A proline on a surface loop marks the binding site of this target, a bacterial RimI-like ribosomal protein S18 acetylase. The starting design, an 81-residue minibinder, lies across that loop and the neighbouring helix and strands.

Target sequence: MEIVVNNPSPGDIGWLISIHGKLYAEQFNFDSNFEIAIAKKVLTFLEAPHTFNRLWIASTDNKRVGSIAVSLQHDQTAFVNFLLVKTQYRGYEIARKLLDKVISHSKDNDLETLRLETYSCLESARKLYSKYGFEIYKKNEAVQKYGRTFQQEFRKKTL

Starting binder: DDELVRLFNELTPEDQKFVRFLAKGVAEGERERAAALMRFVVDDDDALDMARFMLGFEVSDPEDAEKLKAALRALLRELEQ

Structure prediction before any mutation:
């Protein structure tokens, strides 16, 4: 089964918001405020005025299966966001392909640092980030959002 | 414009960097995107915090956030004239 990673097409923005809200509710018991927050983050990303910024959608057989985005911060750091792979498509290295896309794009633009935010409850993502050399440089303690309490982790990787 | 300059000078250094970043987007031909982002954030504290975080700026205290929004509204008014 072939996995294709492309620029977004019409309808992909709505899908991105919907799948984040649905998956986080099902797997982490986040409430609907998370979907609202993702919608705001996606709009903020799309309006940011940088030609570096990329959103990619992974698909197979014309089905959307995953996403990732990267944006340029004012200090020339690449910020990774919206990494998601649908549950039934895990085990096909899709998350790795998406993250490699961000790393290659960042290297091609001579960036030296990638940063991201993740949550303590996202154990699979945290393992992936650790394997890719993303090290924790900041934590916020017991954050209460989306009907849950968790730690925010801020990680960085030197390229 | 005396109003924009006065509001800008009352901002924290970090918030001044953010306003300059948006103004630079206007100067570099990204006027529509910069204006759209400003319209999106001036009345929504969560959106403002998200935009600042995503662009790598520190999030301000609530009192400083009100001053920042006032400066952004003034800048937006200048752009729409």
């Amino acid at each position: 089964m072939e996995i294709v990673v492309n620029n977004p097409s019409p309808g992909d923005i709505g899908w991105l918001i919907s799948i984040h809200g649905k998956l986080y509710a099902e797997q982490f018991n986040f409430d609907s405020n998370f979907e609202i927050a993702i919608a705001k983050k996606v709009l903020t990303f799309l309006e940011a005025p940088h030609t570096f910024n990329r959103l990619w959608i992974a698909s197979t057989d014309n089905k959307r299966v995953g996403s990732i985005a990267v944006s340029l911060q004012h200090d020339q750091t690449a910020f990774v966001n919206f990494l998601l792979v649908k549950t039934q498509y895990r085990g096909y290295e899709i998350a790795r392909k998406l993250l490699d896309k961000v790393i290659s794009h960042s290297k091609d633009n001579d960036l030296e640092t990638l940063r991201l935010e993740t949550y303590s409850c996202l154990e699979s993502a945290r393992k992936l980030y650790s394997k890719y050399g993303f090290e924790i440089y900041k934590k916020n303690e017991a954050v209460q959002k989306y009907g849950r309490t968790f730690q925010q982790e801020f990680r960085k990787k030197t390229l | 414009d005396d109003e924009l300059v006065r509001l800008f000078n009352e901002l924290t250094p970090e918030d001044q960097k953010f306003v300059r970043f948006l103004a630079k987007g206007v100067a570099e031909g990204e006027r529509e995107r910069a204006a759209a982002l400003m319209r999106f954030v001036v009345d929504d504290d969560d959106a403002l915090d998200m935009a600042r975080f995503m662009l790598g700026f520190e999030v301000s205290d609530p009192e400083d956030a009100e001053k920042l929004k006032a400066a952004l509204r003034a800048l937006l008014r200048e752009l729409e004239q």

All structures and binding outcomes here are computed, with nothing measured in the lab. Every replacement is in the binder, and each variant is compared with the parent, the best design so far.

Q: Binder Glu30 and Arg33 rest against target Pro49, and Arg33 hydrogen-bonds to the backbone of target Leu46 and Ala48. How does p.Glu30Arg with p.Arg33Ile look for binding?

A: Poor; predicted binding deteriorates. The variant cannot be placed reliably on the target, and neither replacement can be blamed alone.

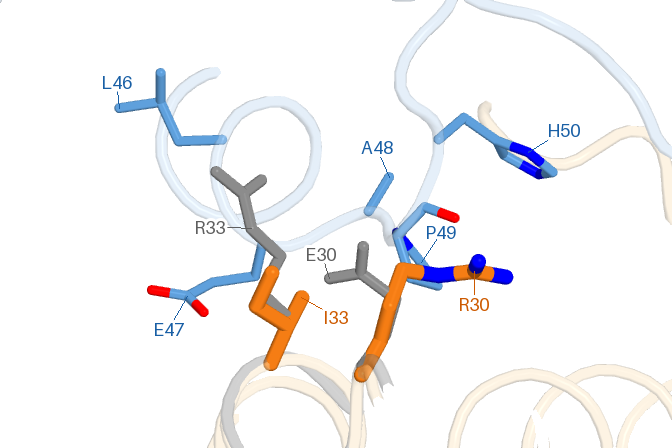
Replacements p.Glu30Arg and p.Arg33Ile are laid onto the parent's pose, old side chains gray and new ones orange, with target Leu46 through His50 in blue. In every panel, a dashed line is a polar contact in that particular model; the description keeps to bonds found in a majority of the models.

Q: If you tried p.Arg33Ser alone, removing the arginine that reaches the target backbone, what would you anticipate?

A: Essentially no change in predicted binding. Ser33 still touches target Pro49 but gives up the hydrogen bonds. Elsewhere, binder Leu55 gains a hydrogen bond to target His74, and binder Phe53 loses its bond to target Gln73. The arginine's bonds appear dispensable.

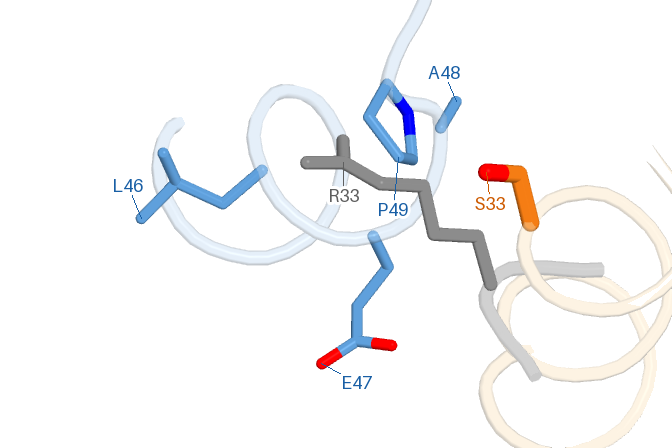
Replacement p.Arg33Ser is shown with target Leu46 through Pro49.

Q: Binder Phe40 lies against Lys40 and Leu43 of the target helix. Should I expect p.Phe40Trp to boost binding?

A: No, expect a decline. No dependable pose emerges; perhaps the broad, rigid indole fits poorly against this helix.

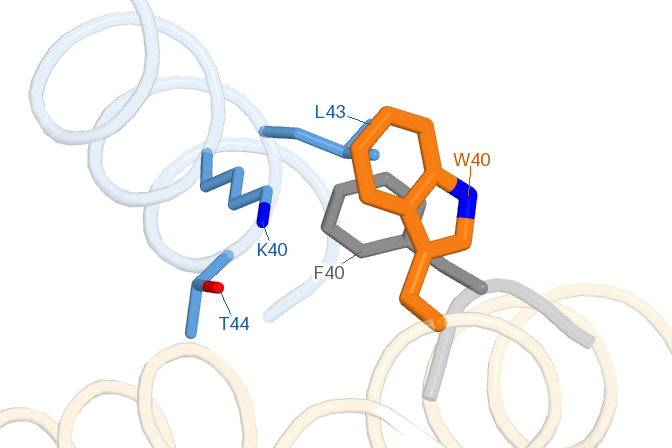
Replacement p.Phe40Trp is shown with target Lys40, Leu43 and Thr44.

Q: Binder Arg33 meets the target's proline loop, while binder Leu55 hydrogen-bonds to target His74, backbone to backbone. How, does p.Arg33Val with p.Leu55Ser change binding?

A: It erodes predicted binding, leaving the contacts uncertain. Both new residues suit helices less well than those they replace, so either could contribute.

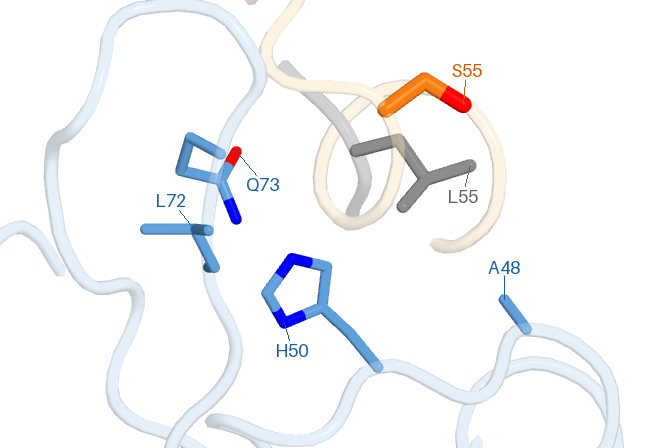
Replacement p.Leu55Ser is shown with target Ala48, His50, Leu72 and Gln73.

Q: Phe57, in a binder loop, leans on target His74. May I ask whether p.Phe57Leu is bad news for binding?

A: Yes, the prediction is bad news. The binder has no clear placement. Leucine is hydrophobic but lacks a flat ring, which may matter against histidine.

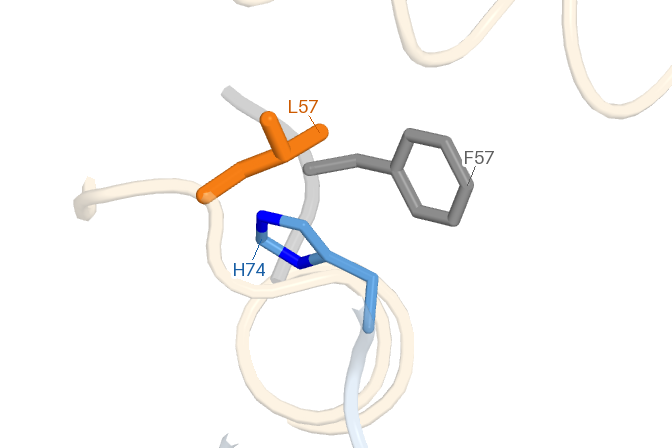
Replacement p.Phe57Leu is shown with target His74.

Q: Binder Met50 touches target Ala37, Lys40 and Lys41, and the backbone of binder Gly56 bonds to target His74. How does p.Met50Tyr with p.Gly56Ser look?

A: Poor; modelled binding weakens. With no trustworthy pose, the cause stays open: tyrosine might crowd the target helix, or serine might strain a loop that relies on glycine's flexibility.

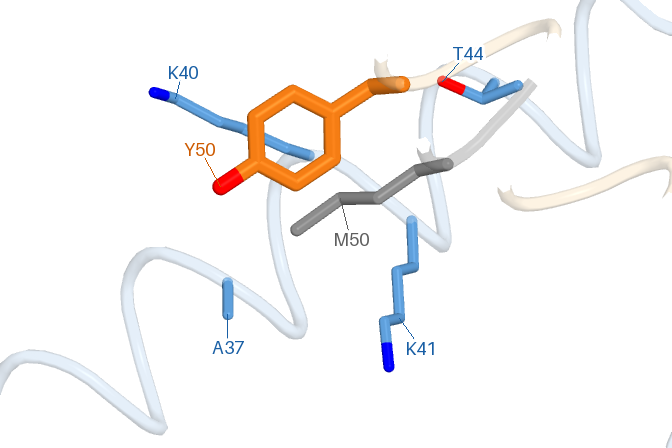
Replacement p.Met50Tyr is shown with target Ala37, Lys40, Lys41 and Thr44.

Q: If you tried p.Phe57Trp, enlarging the ring beside target His74, what would you anticipate?

A: A decline in predicted binding. The arrangement of the complex becomes doubtful. Aromatic character alone seems insufficient, so size and shape probably count too.

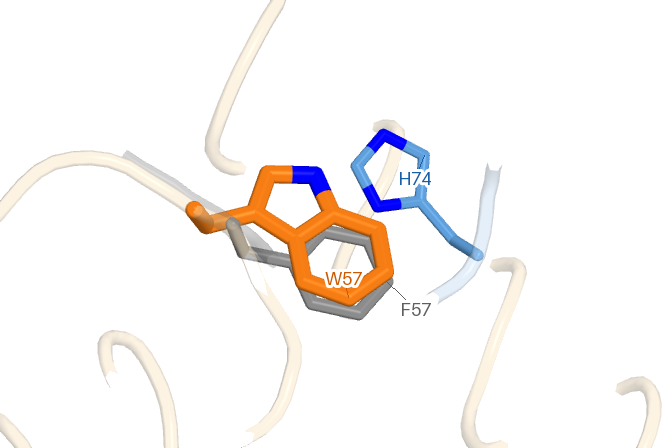
Replacement p.Phe57Trp appears beside target His74.

Q: Binder Met50 stretches along the target helix from Ala37 to Lys41. Should I expect p.Met50Ala to boost binding?

A: No, expect about the same binding. Ala50 reaches only target Lys41, suggesting that methionine's extra contacts add little. The starting design remains the parent.

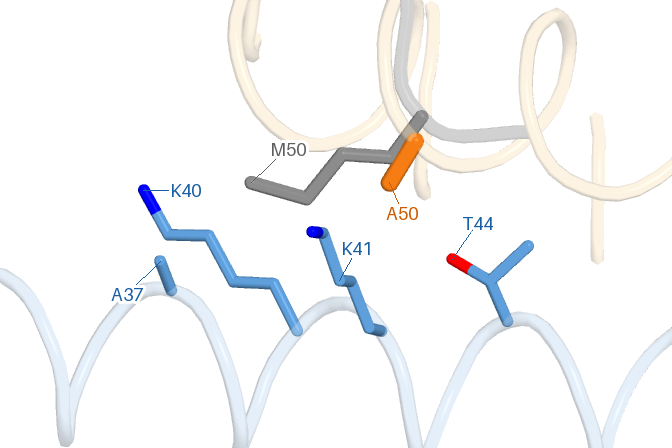
Replacement p.Met50Ala appears with target Ala37, Lys40, Lys41 and Thr44.

Q: Leu55, at the end of the binder's fourth helix, holds target His74 through its backbone. Briefly, how does p.Leu55Phe change binding?

A: It greatly boosts predicted binding, and this variant becomes the parent. Phe55 keeps the backbone bond and settles against target Ala48 and His50. Binder Phe21 gains a backbone hydrogen bond to target His50 and contact with target Leu72 and Gln73. Meanwhile, binder Phe53 loses its bond to target Gln73, and binder Met54 leaves target Lys41. The new ring probably fills space that leucine leaves open, helping seat its neighbours.

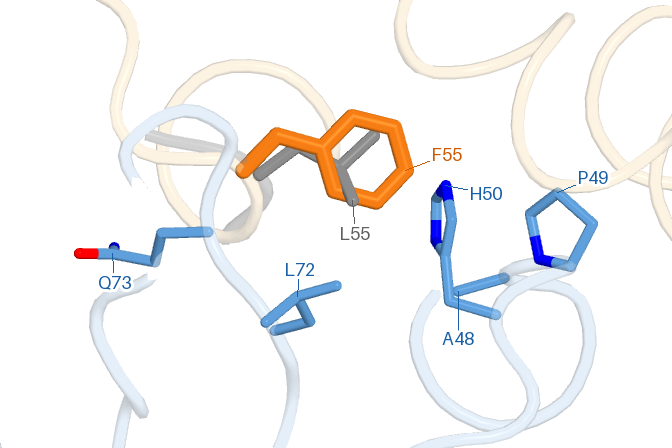
Replacement p.Leu55Phe appears with target Ala48, Pro49, His50, Leu72 and Gln73.

Q: Binder Met54 nestles among target Thr44, Phe45 and Ser71, its backbone bonded to target Gln73. Would you mind saying whether p.Met54Arg is bad news?

A: Yes, very bad news for predicted binding. No credible pose results, plausibly because a charged group is costly to bury in this partly nonpolar spot.

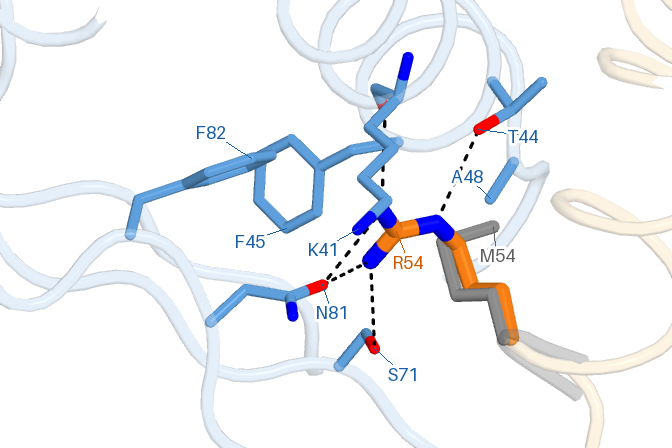
Replacement p.Met54Arg appears with target residues including Thr44, Phe45 and Ser71.

Q: How does p.Phe57Ala look, removing the ring that meets target His74?

A: Very poor; computed binding falls sharply. The binder's position is unresolved, but a methyl group presumably cannot supply the ring's packing surface.

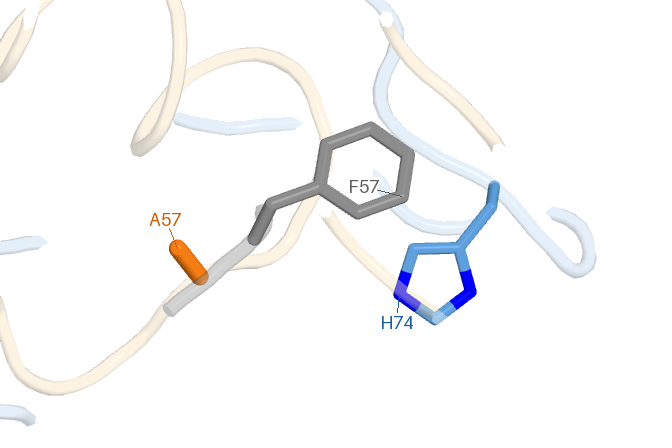
Replacement p.Phe57Ala appears with target His74.

Q: Binder Phe55 sits against target Ala48 and His50. If you tried p.Phe55Thr, what would you anticipate?

A: A steep decline in predicted binding. No convincing complex emerges. Threonine could in principle keep the backbone bond to target His74, so the likelier trouble is its small, polar, branched side chain.

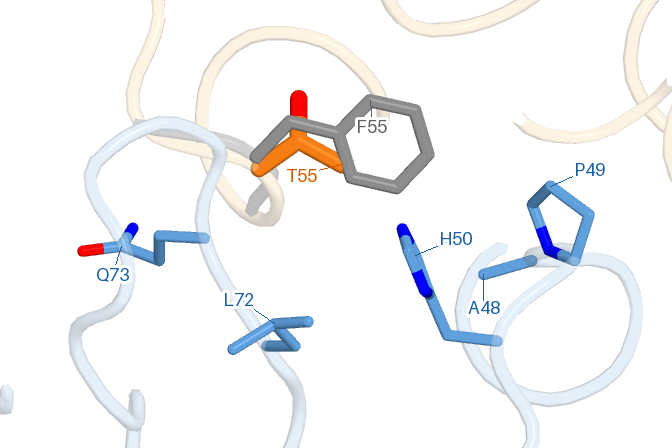
Replacement p.Phe55Thr appears with target Ala48, Pro49, His50, Leu72 and Gln73.

Q: Binder Leu22 touches target Pro49, and binder Met54 reaches target Thr44, Phe45 and Ser71. Should I expect p.Leu22Val with p.Met54Val to boost binding?

A: No, expect a large decline. The new contacts cannot be read reliably. Valine may be too short to stand in for methionine, although this pair does not separate the effects.

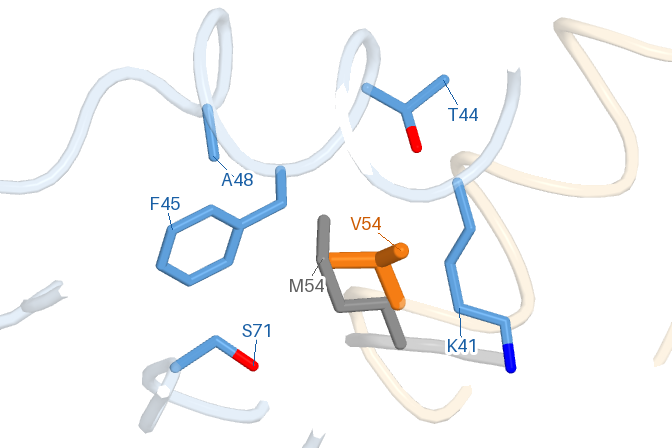
Replacement p.Met54Val is drawn with target residues including Thr44, Phe45 and Ser71.

Q: Phe21, in the binder's second helix, touches target His50, Leu72, Gln73 and His74, while binder Arg33 meets target Leu46 and Pro49. In short, what does p.Phe21Trp with p.Arg33Trp do?

A: It severely erodes modelled binding, and the pose becomes uncertain. Tryptophan could overfill the space around binder position 21, but the change at 33 may also contribute.

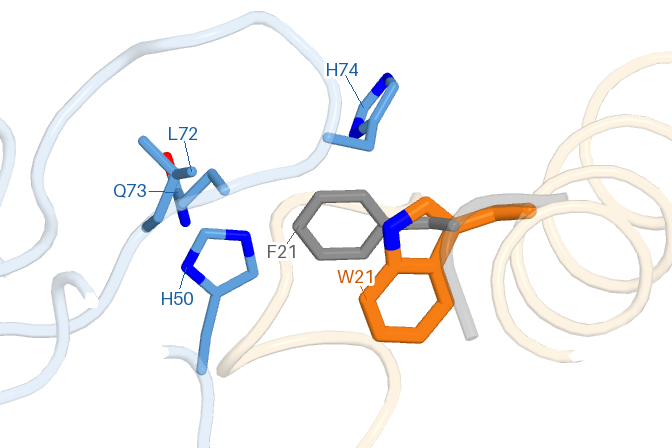
Replacement p.Phe21Trp is drawn with target His50, Leu72, Gln73 and His74.

Q: Glu30, in a binder loop, now contacts target Pro49 and Thr51. May I ask whether p.Glu30Ala is bad news?

A: Yes, predicted binding is weaker. Ala30 keeps only target Pro49, and binder Glu28 also stops packing against target Thr51, although binder Phe53 regains its bond to target Gln73. Covering the threonine therefore seems useful.

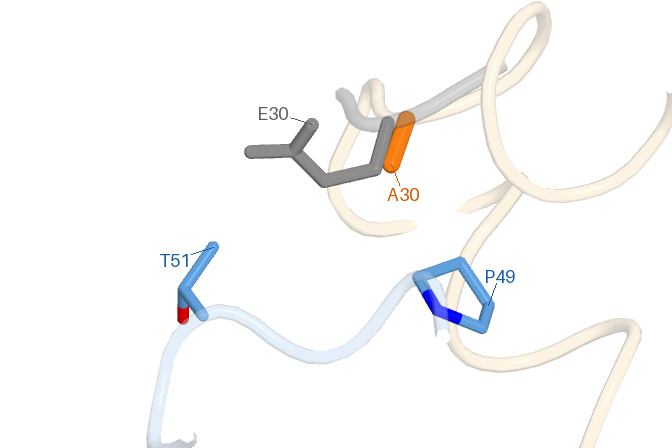
Replacement p.Glu30Ala is drawn with target Pro49 and Thr51.

Q: Binder Leu22 rests on target Pro49, and binder Phe40 on target Leu43. How does p.Leu22Ile with p.Phe40Arg look?

A: Promising: predicted binding improves, and both replacements pass into the new parent. Ile22 only grazes target Pro49 and His50. Arg40 keeps contact with target Leu43, hydrogen-bonds to target Thr44 and forms a salt bridge with target Glu47. Binder Met50 takes over from binder Leu37 against target Thr44, while binder Asp44 and Asp46 lose their salt bridges to target Lys40. Arginine's flexible stem and charged tip plausibly suit this mixed surface, though neither replacement is tested alone.

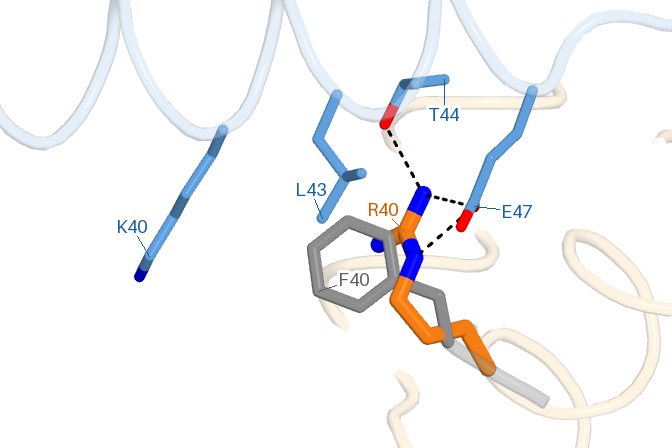
Replacement p.Phe40Arg is drawn with target Lys40, Leu43, Thr44 and Glu47.

Q: Binder Phe57 still lies against target His74. If you tried p.Phe57Met in this parent, what would you anticipate?

A: A large decline in predicted binding. Met57 still touches target His74; binder Arg33 gains contact with target Ala48, and binder Lys24 loses contact with target His50. These small shifts do not explain so large a drop. As leucine, tryptophan and alanine also fare worse here, phenylalanine's particular shape probably matters.

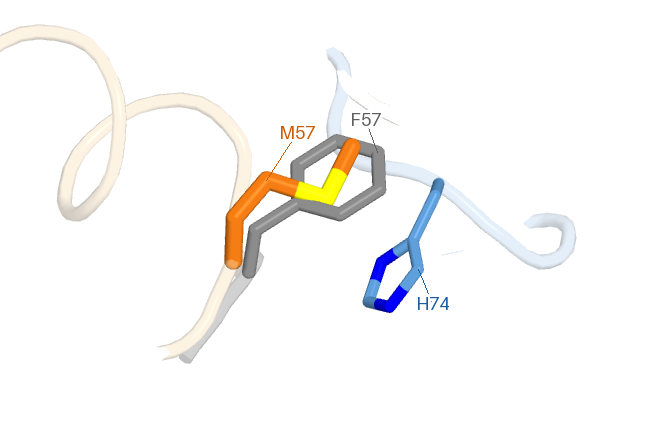
Replacement p.Phe57Met is drawn with target His74.

The best design overall carries p.Leu22Ile, p.Phe40Arg and p.Leu55Phe. It is predicted to bind far better than the starting design, with a confidently modelled interface.

Final binder: DDELVRLFNELTPEDQKFVRFIAKGVAEGERERAAALMRRVVDDDDALDMARFMFGFEVSDPEDAEKLKAALRALLRELEQ

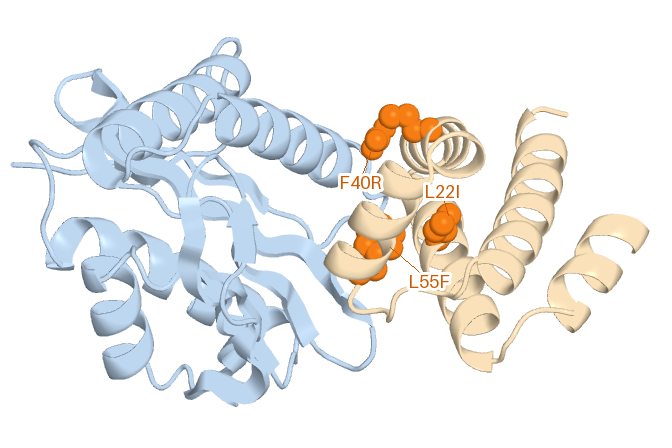
The whole final complex is shown with the target pale blue, the binder pale orange, and the changed side chains Ile22, Arg40 and Phe55 as orange spheres.

The predictions favor a binder that sets phenylalanine rings against the target's histidines. Binder Phe55, against target Ala48 and His50, gives the clearest gain, and binder Phe57, against target His74, outperforms every alternative tried. Beside them, binder position 54 seems to need a long, uncharged side chain such as methionine, while the backbone from 54 to 56 bonds to target Gln73 and His74. Binder Phe21 spans the target's loop and strand, although its importance is not isolated.

Around this core, the predictions favor binder Glu30 beside target Thr51, and binder Arg40 facing target Thr44 and Glu47, at least when accompanied by binder Ile22. Binder positions 33 and 50 tolerate serine and alanine, respectively, in the starting design. In the binder, the predictions argue against arginine at 54, a small polar residue at 55, tryptophan at 40, alanine at 30, and exchanging Phe57 merely because another residue is also hydrophobic.